The terminase small subunit from an unclassified Caudoviricetes phage poses a problem of mixed chemistry. Its largely helical binding site interleaves greasy side chains with glutamates, so a binder has to cover hydrophobic surface while accommodating the charges beside it.

Target sequence: MINHYARATPNTRQGKLIEKAMEQAVKETAIKHGNYRDRLQAIELLFFEGYSVPKVSMILSFSERTIQRWKIDFVNSVGKNAGF

Starting antibody Fv: VH: QVQLQQPGAELVKPGASVKLSCKASGYLFSFFNIHWVKQRPGRGLEWIGRIEVGDGSTAYNEKFKSKATLTVDKPSSTAYMALSSLTSADSAVYYCARSLQYVPTNLRYWGQGTTLTVSS VL: QAVVTQESALTTSPGETVTLTCRSSTGAITTANYANWVQEKPDHLFTGLIGGMLVPFPGVPARFSGSLIGDKAALTITGGQTEDEAIYFCALLYSDQFVFGGGTKLTVL

Computed backbone of the complex, before any changes:
């Protein structure tokens, strides 16, 4: 769902809700985490460029476990901001 | 397809003001920043400033603080740069480029530029 | 105020390896400068090649690579091609502001 909205946002009420929730999740990542630059670079590659976790791990030189954690943290933030 | 669409040309007189546009499509506009860059022949590229689309905050090269004003219109996915008190030194090609919000480390996508001619 | 310096022009031939360099007036370039390499082709066609992590963007031909070599940032084209004839700009980040080099005109004969 998030990958779909990140690259091609539907012009629907649900699509606009998810888009706004993603915008807020980016702001929260920047506030909550001292390593926000690395996290947001990973999010860009995962969701906007569509790379797999192993590929992002290689590109950014972080473990797959770390990249997976950052992905999950972002997805949870989006869900919270969308009212889940 | 990520696109940053700019008008091809603007012709203005000295002393006037102009507002250059950069219309974004194919991505979540509020997820990214917009940078503005000036190119004159033989003078390379000059970074003018950036605007954080999400909260409207700006950063400017000191050289351009009194010349340029950056704004965004989120509903239309359009960034603007207003240039005031135009002189022939302002004649240039002006580009917009995007980077991730809060992480201005990647300049992958660029507009095709607007050629501004300031002529008496 | 920082000055970013590049070779003004380089010439290479198809199949040859060429390295473009980028130097900072403030000292050695580090990963904190997030060096970008941007290609300008005719009619003001700008595209990013190498992002601030020194890795090519998705879809950039494999012959392009970014690195830090000594005090400089480097763009290496391994087995250059005629379509690589372009102007290449280095951009360095200083306190959240980019500074561009003067650009290197690469000619492929």
């Amino acid at each position: 769902m998030i990958n779909h909205y990140a690259r091609a946002t539907p012009n629907t009420r649900q699509g606009k809700l998810i888009e706004k929730a993603m915008e807020q999740a980016v702001k929260e990542t920047a506030i909550k985490h001292g390593n926000y630059r690395d996290r947001l670079q990973a999010i860009e590659l995962l969701f906007f460029e569509g790379y797999s976790v192993p590929k992002v791990s290689m590109i950014l030189s972080f473990s797959e476990r770390t990249i997976q954690r950052w992905k999950i943290d972002f997805v949870n933030s989006v869900g919270k901001n969308a009212g889940f | 397809q990520v696109q940053l669409q700019q008008p091809g040309a603007e012709l203005v007189k000295p002393g006037a003001s102009v507002k250059l546009s950069c219309k974004a499509s194919g991505y979540l506009f509020s997820f990214f920043n917009i940078h503005w860059v000036k190119q004159r022949p033989g003078r390379g590229l000059e970074w003018i400033g950036r605007i954080e689309v999400g909260d409207g905050s700006t950063a400017y090269n000191e050289k351009f603080k009194s010349k340029a004003t950056l704004t965004v219109d989120k509903p239309s996915s359009t960034a603007y740069m207003a240039l005031s008190s135009l002189t022939s030194a302002d004649s240039a090609v002006y580009y917009c480029a995007r980077s991730l919000q809060y992480v201005p480390t990647n300049l992958r996508y660029w507009g095709q530029g607007t050629t501004l001619t300031v002529s008496s | 105020q920082a000055v970013v310096t590049q070779e003004s022009a380089l010439t290479t031939s198809p199949g040859e390896t060429v390295t473009l360099t980028c130097r900072s007036s403030t000292g050695a370039i580090t990963t904190a400068n997030y060096a970008n390499w941007v290609q300008e082709k005719p009619d003001h066609l700008f595209t990013g090649l190498i992002g601030g992590m020194l890795v090519p963007f998705p879809g950039v031909p494999a012959r392009f690579s970014g690195s830090l070599i000594g005090d400089k940032a480097a763009l290496t084209i391994t087995g250059g091609q005629t379509e690589d004839e372009a102007i290449y700009f280095c951009a360095l980040l200083y306190s959240d502001q980019f500074v561009f080099g003067g650009g290197t005109k690469l000619t492929v004969l």

Every structure here is a computer model of target and binder together, and every binding outcome is a prediction, not a measurement. Binder residues are marked HC (heavy chain) or LC (light chain) and numbered sequentially along each chain; unmarked residues belong to the target. Each mutant is built on the incumbent, the best design so far.

## Methionine in CDR-H1

The edit is F to M at HC position 31, where the ring rests on M22, V26, F48 and F74. Is this bad news for predicted binding?

No, it's about neutral, and the incumbent stays. Methionine trades F74 for E23, and HC R98 loses its salt bridge to E44. A flexible hydrophobe can apparently stand in for the ring.

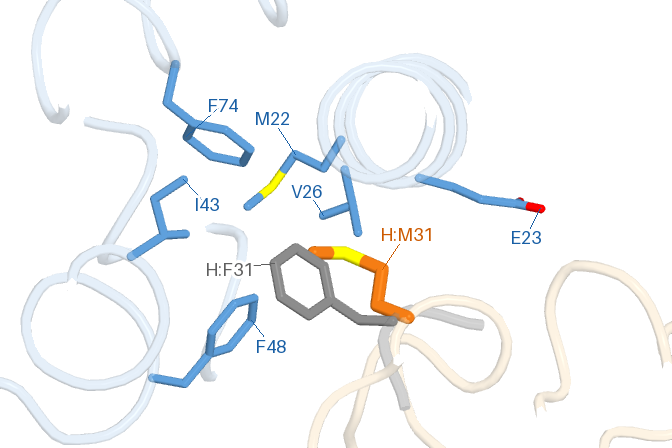
F to M at HC 31 near M22, V26 and F48, with the old side chain gray, the new one orange and target residues blue. In every panel, a dashed line is a polar contact in that particular model; the description keeps to bonds found in a majority of the models.

## Alanine in CDR-H3

HC L100 lies against L40 and E44. What does L to A at position 100 do to predicted binding?

It becomes much stronger, and this mutant takes over. Alanine touches only E44, but the pose shifts: the backbone of HC Q101 now hydrogen-bonds to E44 and that of HC Y102 to Q41, though CDR-H1 gives up some packing. Removing bulk probably lets the loop settle against the helix.

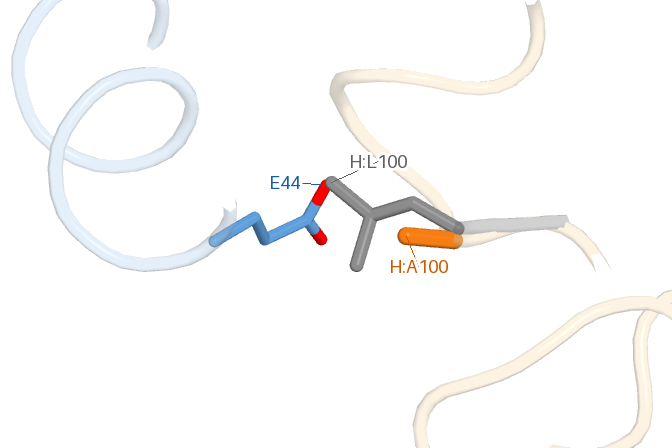
L to A at HC 100 beside E44, with the old binder laid onto the new pose.

## Along CDR-H1

This HC mutant combines L to S at position 28, S to A at 30 and F to Y at 31. The leucine covers E19 and M22, the serine hydrogen-bonds to E19 and E23, and the phenylalanine meets M22, E23 and F48. Would it outperform the incumbent in the model?

No, it falls far short. HC S28 and HC A30 only graze the target, while HC Y31 lies on V26 and F48. Lost packing and lost hydrogen bonds could both contribute.

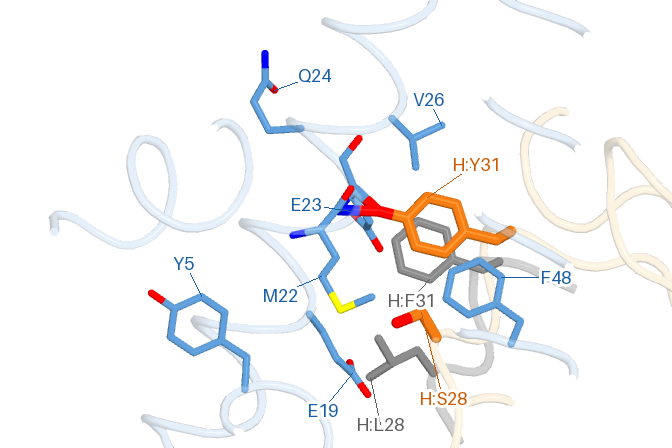
F to Y at HC 31 and L to S at HC 28, near E19, M22, V26 and F48.

## Edits across three loops

Next come F to L at HC position 31, A to P at HC 100 and P to Y at LC 58. The originals contact M22, E23 and F48; E44; and E49, G50 and Y51, respectively. Is it true that the mutant is predicted to bind less well?

True, and by a wide margin. HC L31 misses M22, HC P100 keeps E44, and LC Y58 only brushes E49 and Y51. HC R108 also loses its hydrogen bond to the E49 backbone. No single edit can be blamed.

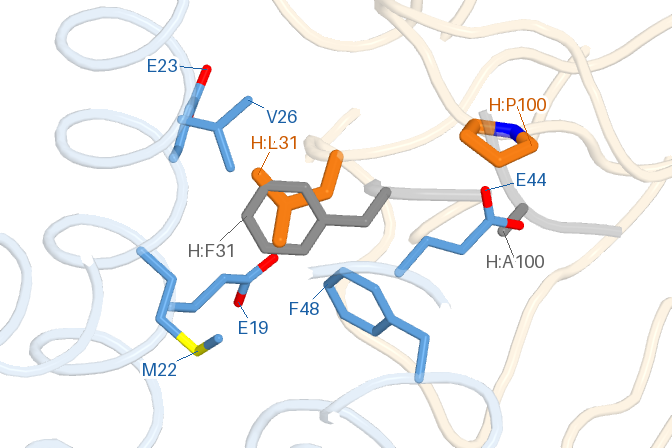
F to L at HC 31 and A to P at HC 100, near M22, E23, E44 and F48.

## Phenylalanine in CDR-H1

We change L to F at HC position 28, which covers E19 and M22, and I to V at LC 29, which has no stable contact. Does this mutant retain less predicted affinity?

No, it holds more, and both edits carry forward. HC F28 keeps leucine's partners and adds A6, P10, G15 and I18, while LC V29 stays clear. The ring's wider coverage is the likely reason, though it isn't tested alone.

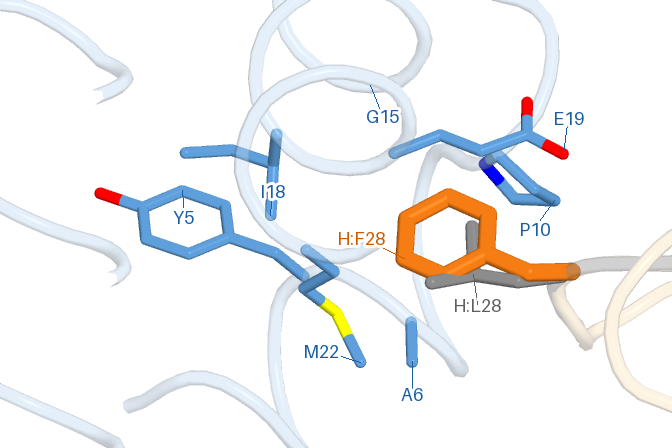
L to F at HC 28 among A6, P10, G15, I18, E19 and M22.

## Charges around E49

The edits are N to D at HC position 106, R to M at HC 108 and V to S at LC 55. The asparagine grazes L45 and E49, the arginine salt-bridges E49 and hydrogen-bonds to its backbone, and the valine sits on Y51, K55 and I59. Is this bad news for modeled binding?

Yes, it suffers. HC M108 has no lasting contact, HC D106 sets a negative charge against E49, and LC S55 lets go of K55. Swapping attraction for repulsion plausibly explains the drop.

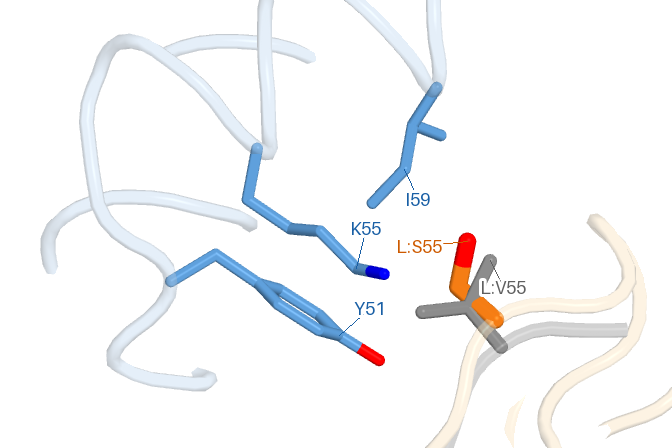
V to S at LC 55 beside Y51, K55 and I59.

## An aspartate and two serines

N to D at HC position 106 and V to S at LC 55 return, from the same starting contacts, with A to S at LC 32, which is off the interface. What happens to predicted binding?

It weakens. HC D106 again sits near E49, LC S55 keeps Y51 and I59, and LC S32 touches nothing steadily. HC R98 gains a salt bridge to E49, but HC V103 leaves Q41. With the arginine unedited, suspicion falls on the aspartate.

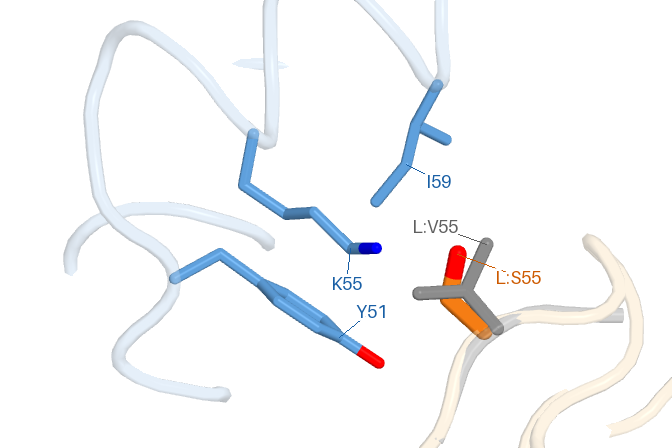
V to S at LC 55, with Y51, K55 and I59 drawn.

## Glycine and proline

Now it's G to P at HC position 26, S to G at HC 30 and F to T at LC 57. The glycine skims A6, R7 and P10, the serine bonds to E19 and E23, and the phenylalanine skims E49 and Y51. Would this mutant beat the incumbent in the model?

No, it does far worse. HC P26 just reaches P10, LC T57 just reaches Y51, and HC G30 disengages. Losing the hydroxyl that served the glutamates is one likely cost.

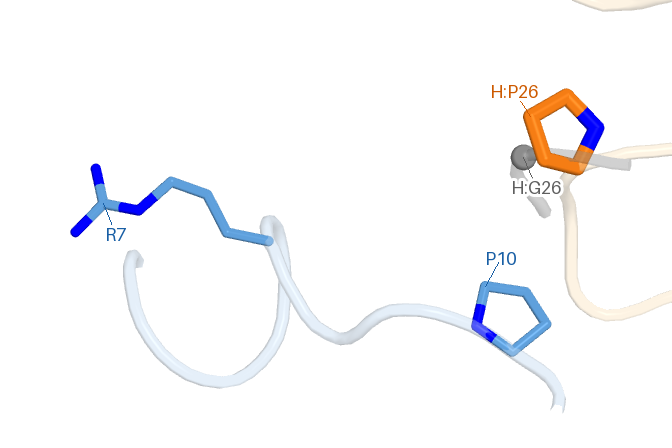
G to P at HC 26 near R7 and P10.

## The heavy-chain aromatics

Here the HC takes F to D at position 28, F to Y at 31 and Y to F at 102. These rings cover the patch from A6 to M22; M22, E23 and F48; and Y36, R37, L40, Q41 and E44, respectively. Is it true that predicted binding falls off?

True, steeply, and the modeled pose is too uncertain to read contacts from. Aspartate seems a poor match for a greasy patch beside E19, but that is only a chemical guess.

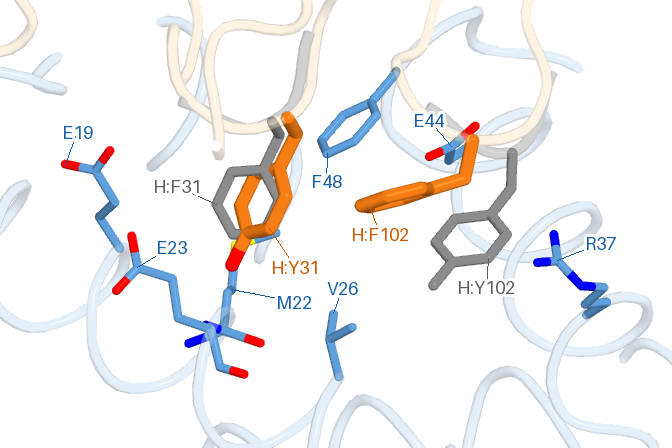
Y to F at HC 102 and F to Y at HC 31, laid onto the earlier pose near M22, R37, E44 and F48.

## Small hydroxyl side chains

G to S at HC position 54 and S to T at HC 99 alter residues with no stable contact. They accompany V to S at LC 55, on Y51, K55 and I59. Does the mutant retain less predicted affinity?

No, it holds more, and all three edits join the incumbent. The HC positions still don't engage, and LC S55 keeps only Y51 and I59, so contacts don't explain the gain. The serine's presence in earlier losers evidently didn't rule it out.

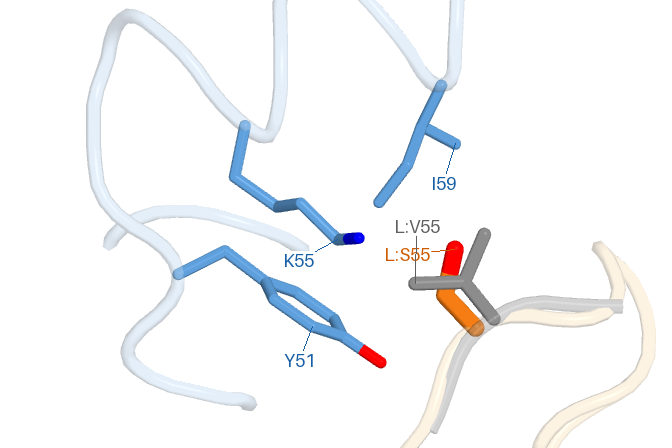
V to S at LC 55 against Y51, K55 and I59.

## Two asparagines

This mutant pairs N to Y at HC position 33, off the interface, with N to D at HC 106, which brushes L45 and E49. Is that bad news for computed binding?

Yes, it drops. HC Y33 finds no partner, and HC D106 again approaches E49. Every mutant carrying this aspartate has lost, which suggests repulsion, though it never appears alone.

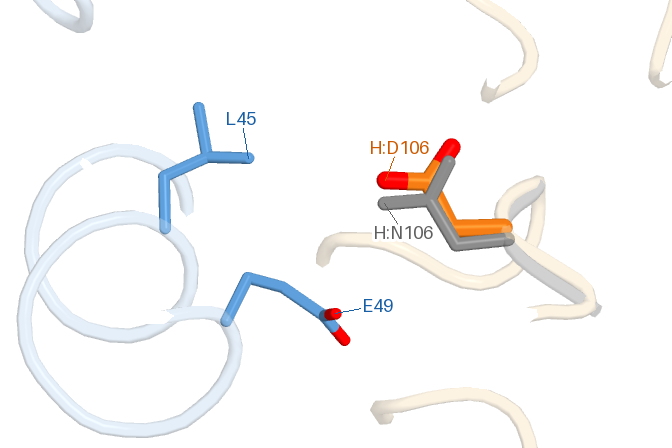
N to D at HC 106 near L45 and E49.

## Along CDR-L2

The LC takes S to R at position 55, P to L at 56 and F to M at 57. The serine touches Y51 and I59, the proline's backbone hydrogen-bonds to Y51, and the ring rests on E49. How does predicted binding respond?

It becomes much weaker. LC R55 keeps only I59, and the other two merely graze Y51. HC R108 loses its salt bridge and HC Y102 leaves Y36 and R37, so the disturbance seems to spread across chains.

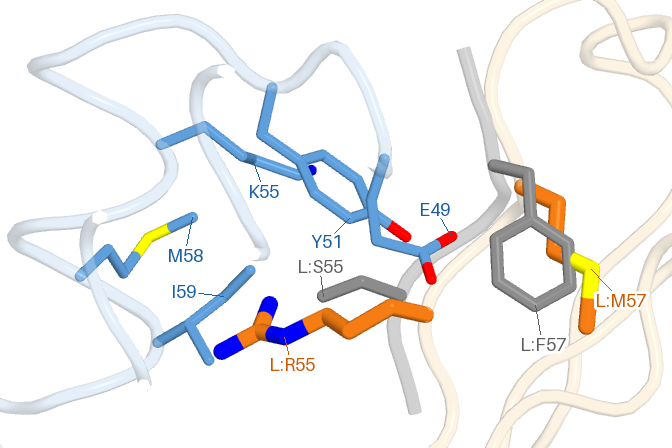
S to R at LC 55 and F to M at LC 57, near E49, Y51 and I59.

## Methionine in CDR-H3

R to M at HC position 108 now comes alone, replacing the arginine that grips E49's side chain and backbone. Would it outperform the incumbent in the model?

No, it underperforms. Methionine hardly reaches E49, and a new hydrogen bond from HC R98 to the F48 backbone doesn't compensate. E49 appears to want a positive, hydrogen-bonding partner.

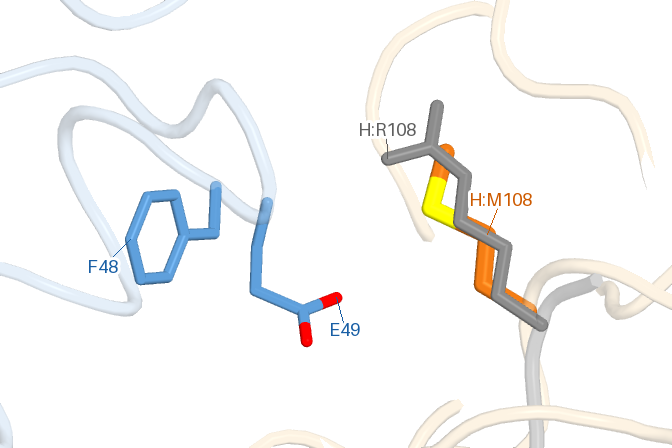
R to M at HC 108 beside F48 and E49.

## Asparagine in CDR-L2

The sole edit is F to N at LC position 57, whose ring lies on E49. Is it true that the mutant is expected to bind less well?

True. Asparagine only skims Y51. HC N106 picks up a hydrogen bond to E49, but the HC R108 salt bridge goes, as does packing on Y36 and I59. The ring may help position E49 for the arginine.

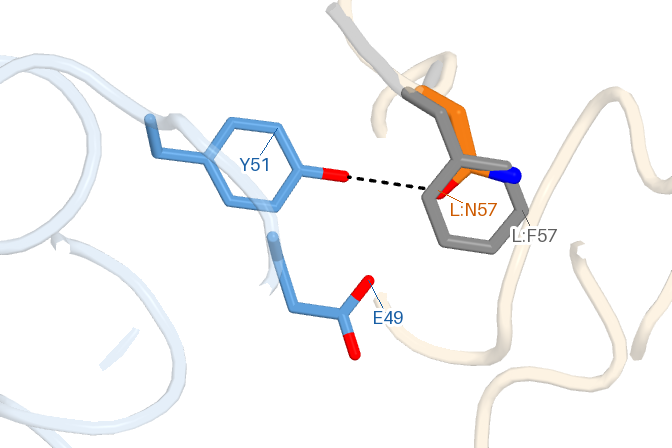
F to N at LC 57 near E49 and Y51.

## Moving rings around

We try G to F at HC position 26, F to N at HC 29 and F to S at LC 57. The first two originals graze P10 and E19, respectively, and the third rests on E49. Does this mutant retain less predicted affinity?

Yes, far less. HC F26 reaches A8 and T9, HC N29 meets E19, and LC S57 barely finds Y51. The pose shifts, and HC F28 leaves P10, I18 and E19. The new contacts, including some from HC Y27, apparently can't replace those.

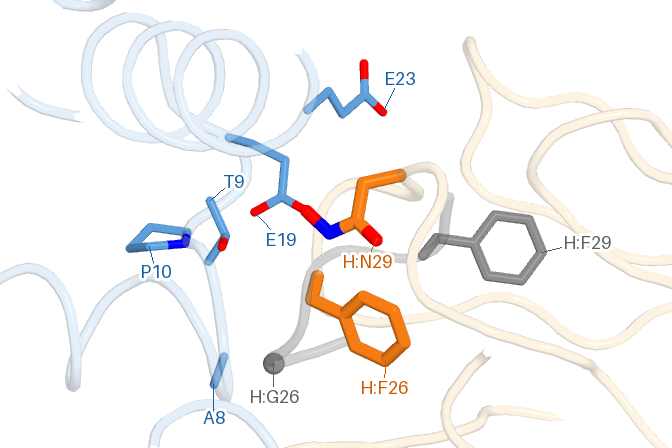
G to F at HC 26 and F to N at HC 29, near A8, T9, P10 and E19.

## CDR-H1 and CDR-H3 together

The HC edits are S to D at position 30, A to Y at 100 and Y to P at 102. The serine bonds to E19 and E23, the alanine touches E44, and the tyrosine spans Y36 to E44, with backbone hydrogen bonds to Q41 and E44. Is this bad news for predicted binding?

Yes, very. HC D30 brings like charge to both glutamates, HC Y100 lies on E44 and F48, and HC P102 contacts just V26 and L40. Backbone bonds from HC 101 through 103 to E44 vanish, plausibly because of the added bulk and proline's missing amide hydrogen.

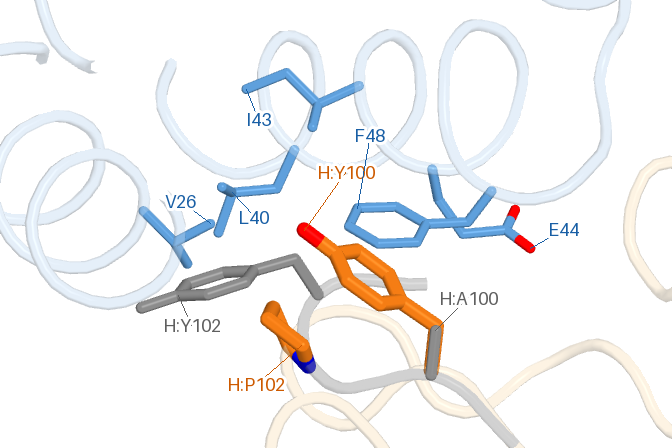
Y to P at HC 102 and A to Y at HC 100 near V26, L40, E44 and F48, with the old binder laid onto the new pose.

## What this target wants

The best design comes from the small-hydroxyl mutant and carries HC F28, S54, T99 and A100 with LC V29 and S55. It is predicted to bind far better than the start, through a confidently modeled interface.

Final design: VH: QVQLQQPGAELVKPGASVKLSCKASGYFFSFFNIHWVKQRPGRGLEWIGRIEVSDGSTAYNEKFKSKATLTVDKPSSTAYMALSSLTSADSAVYYCARTAQYVPTNLRYWGQGTTLTVSS VL: QAVVTQESALTTSPGETVTLTCRSSTGAVTTANYANWVQEKPDHLFTGLIGGMLSPFPGVPARFSGSLIGDKAALTITGGQTEDEAIYFCALLYSDQFVFGGGTKLTVL

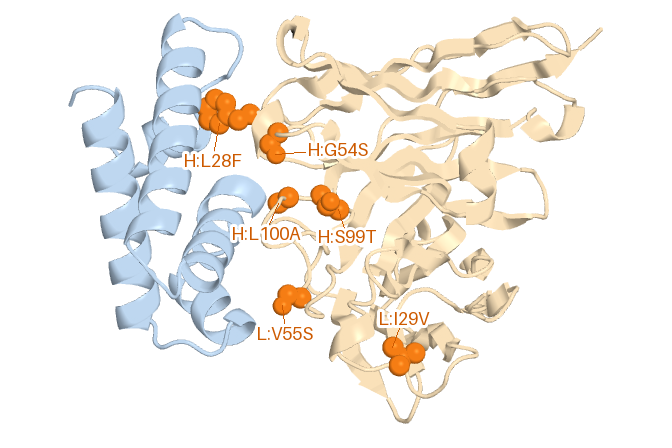
The final complex, with the target pale blue, the binder pale orange and side chains that differ from the start as orange spheres.

The predictions favor a small residue at HC 100, leaving the CDR-H3 backbone free to bond to Q41 and E44 while HC Y102 covers the helix. In CDR-H1 they favor a ring at HC 28 for the patch around I18 and M22, serine at HC 30 for E19 and E23, and phenylalanine or methionine at HC 31. E49 is best served by arginine at HC 108 and phenylalanine at LC 57, with LC S55, P56 and P58 lining up along Y51.

They disfavor stripping that arginine or that ring, each a loss on its own. On weaker evidence from combined edits, they also argue against aspartate near the glutamates, bulk at HC 100 and proline at HC 102.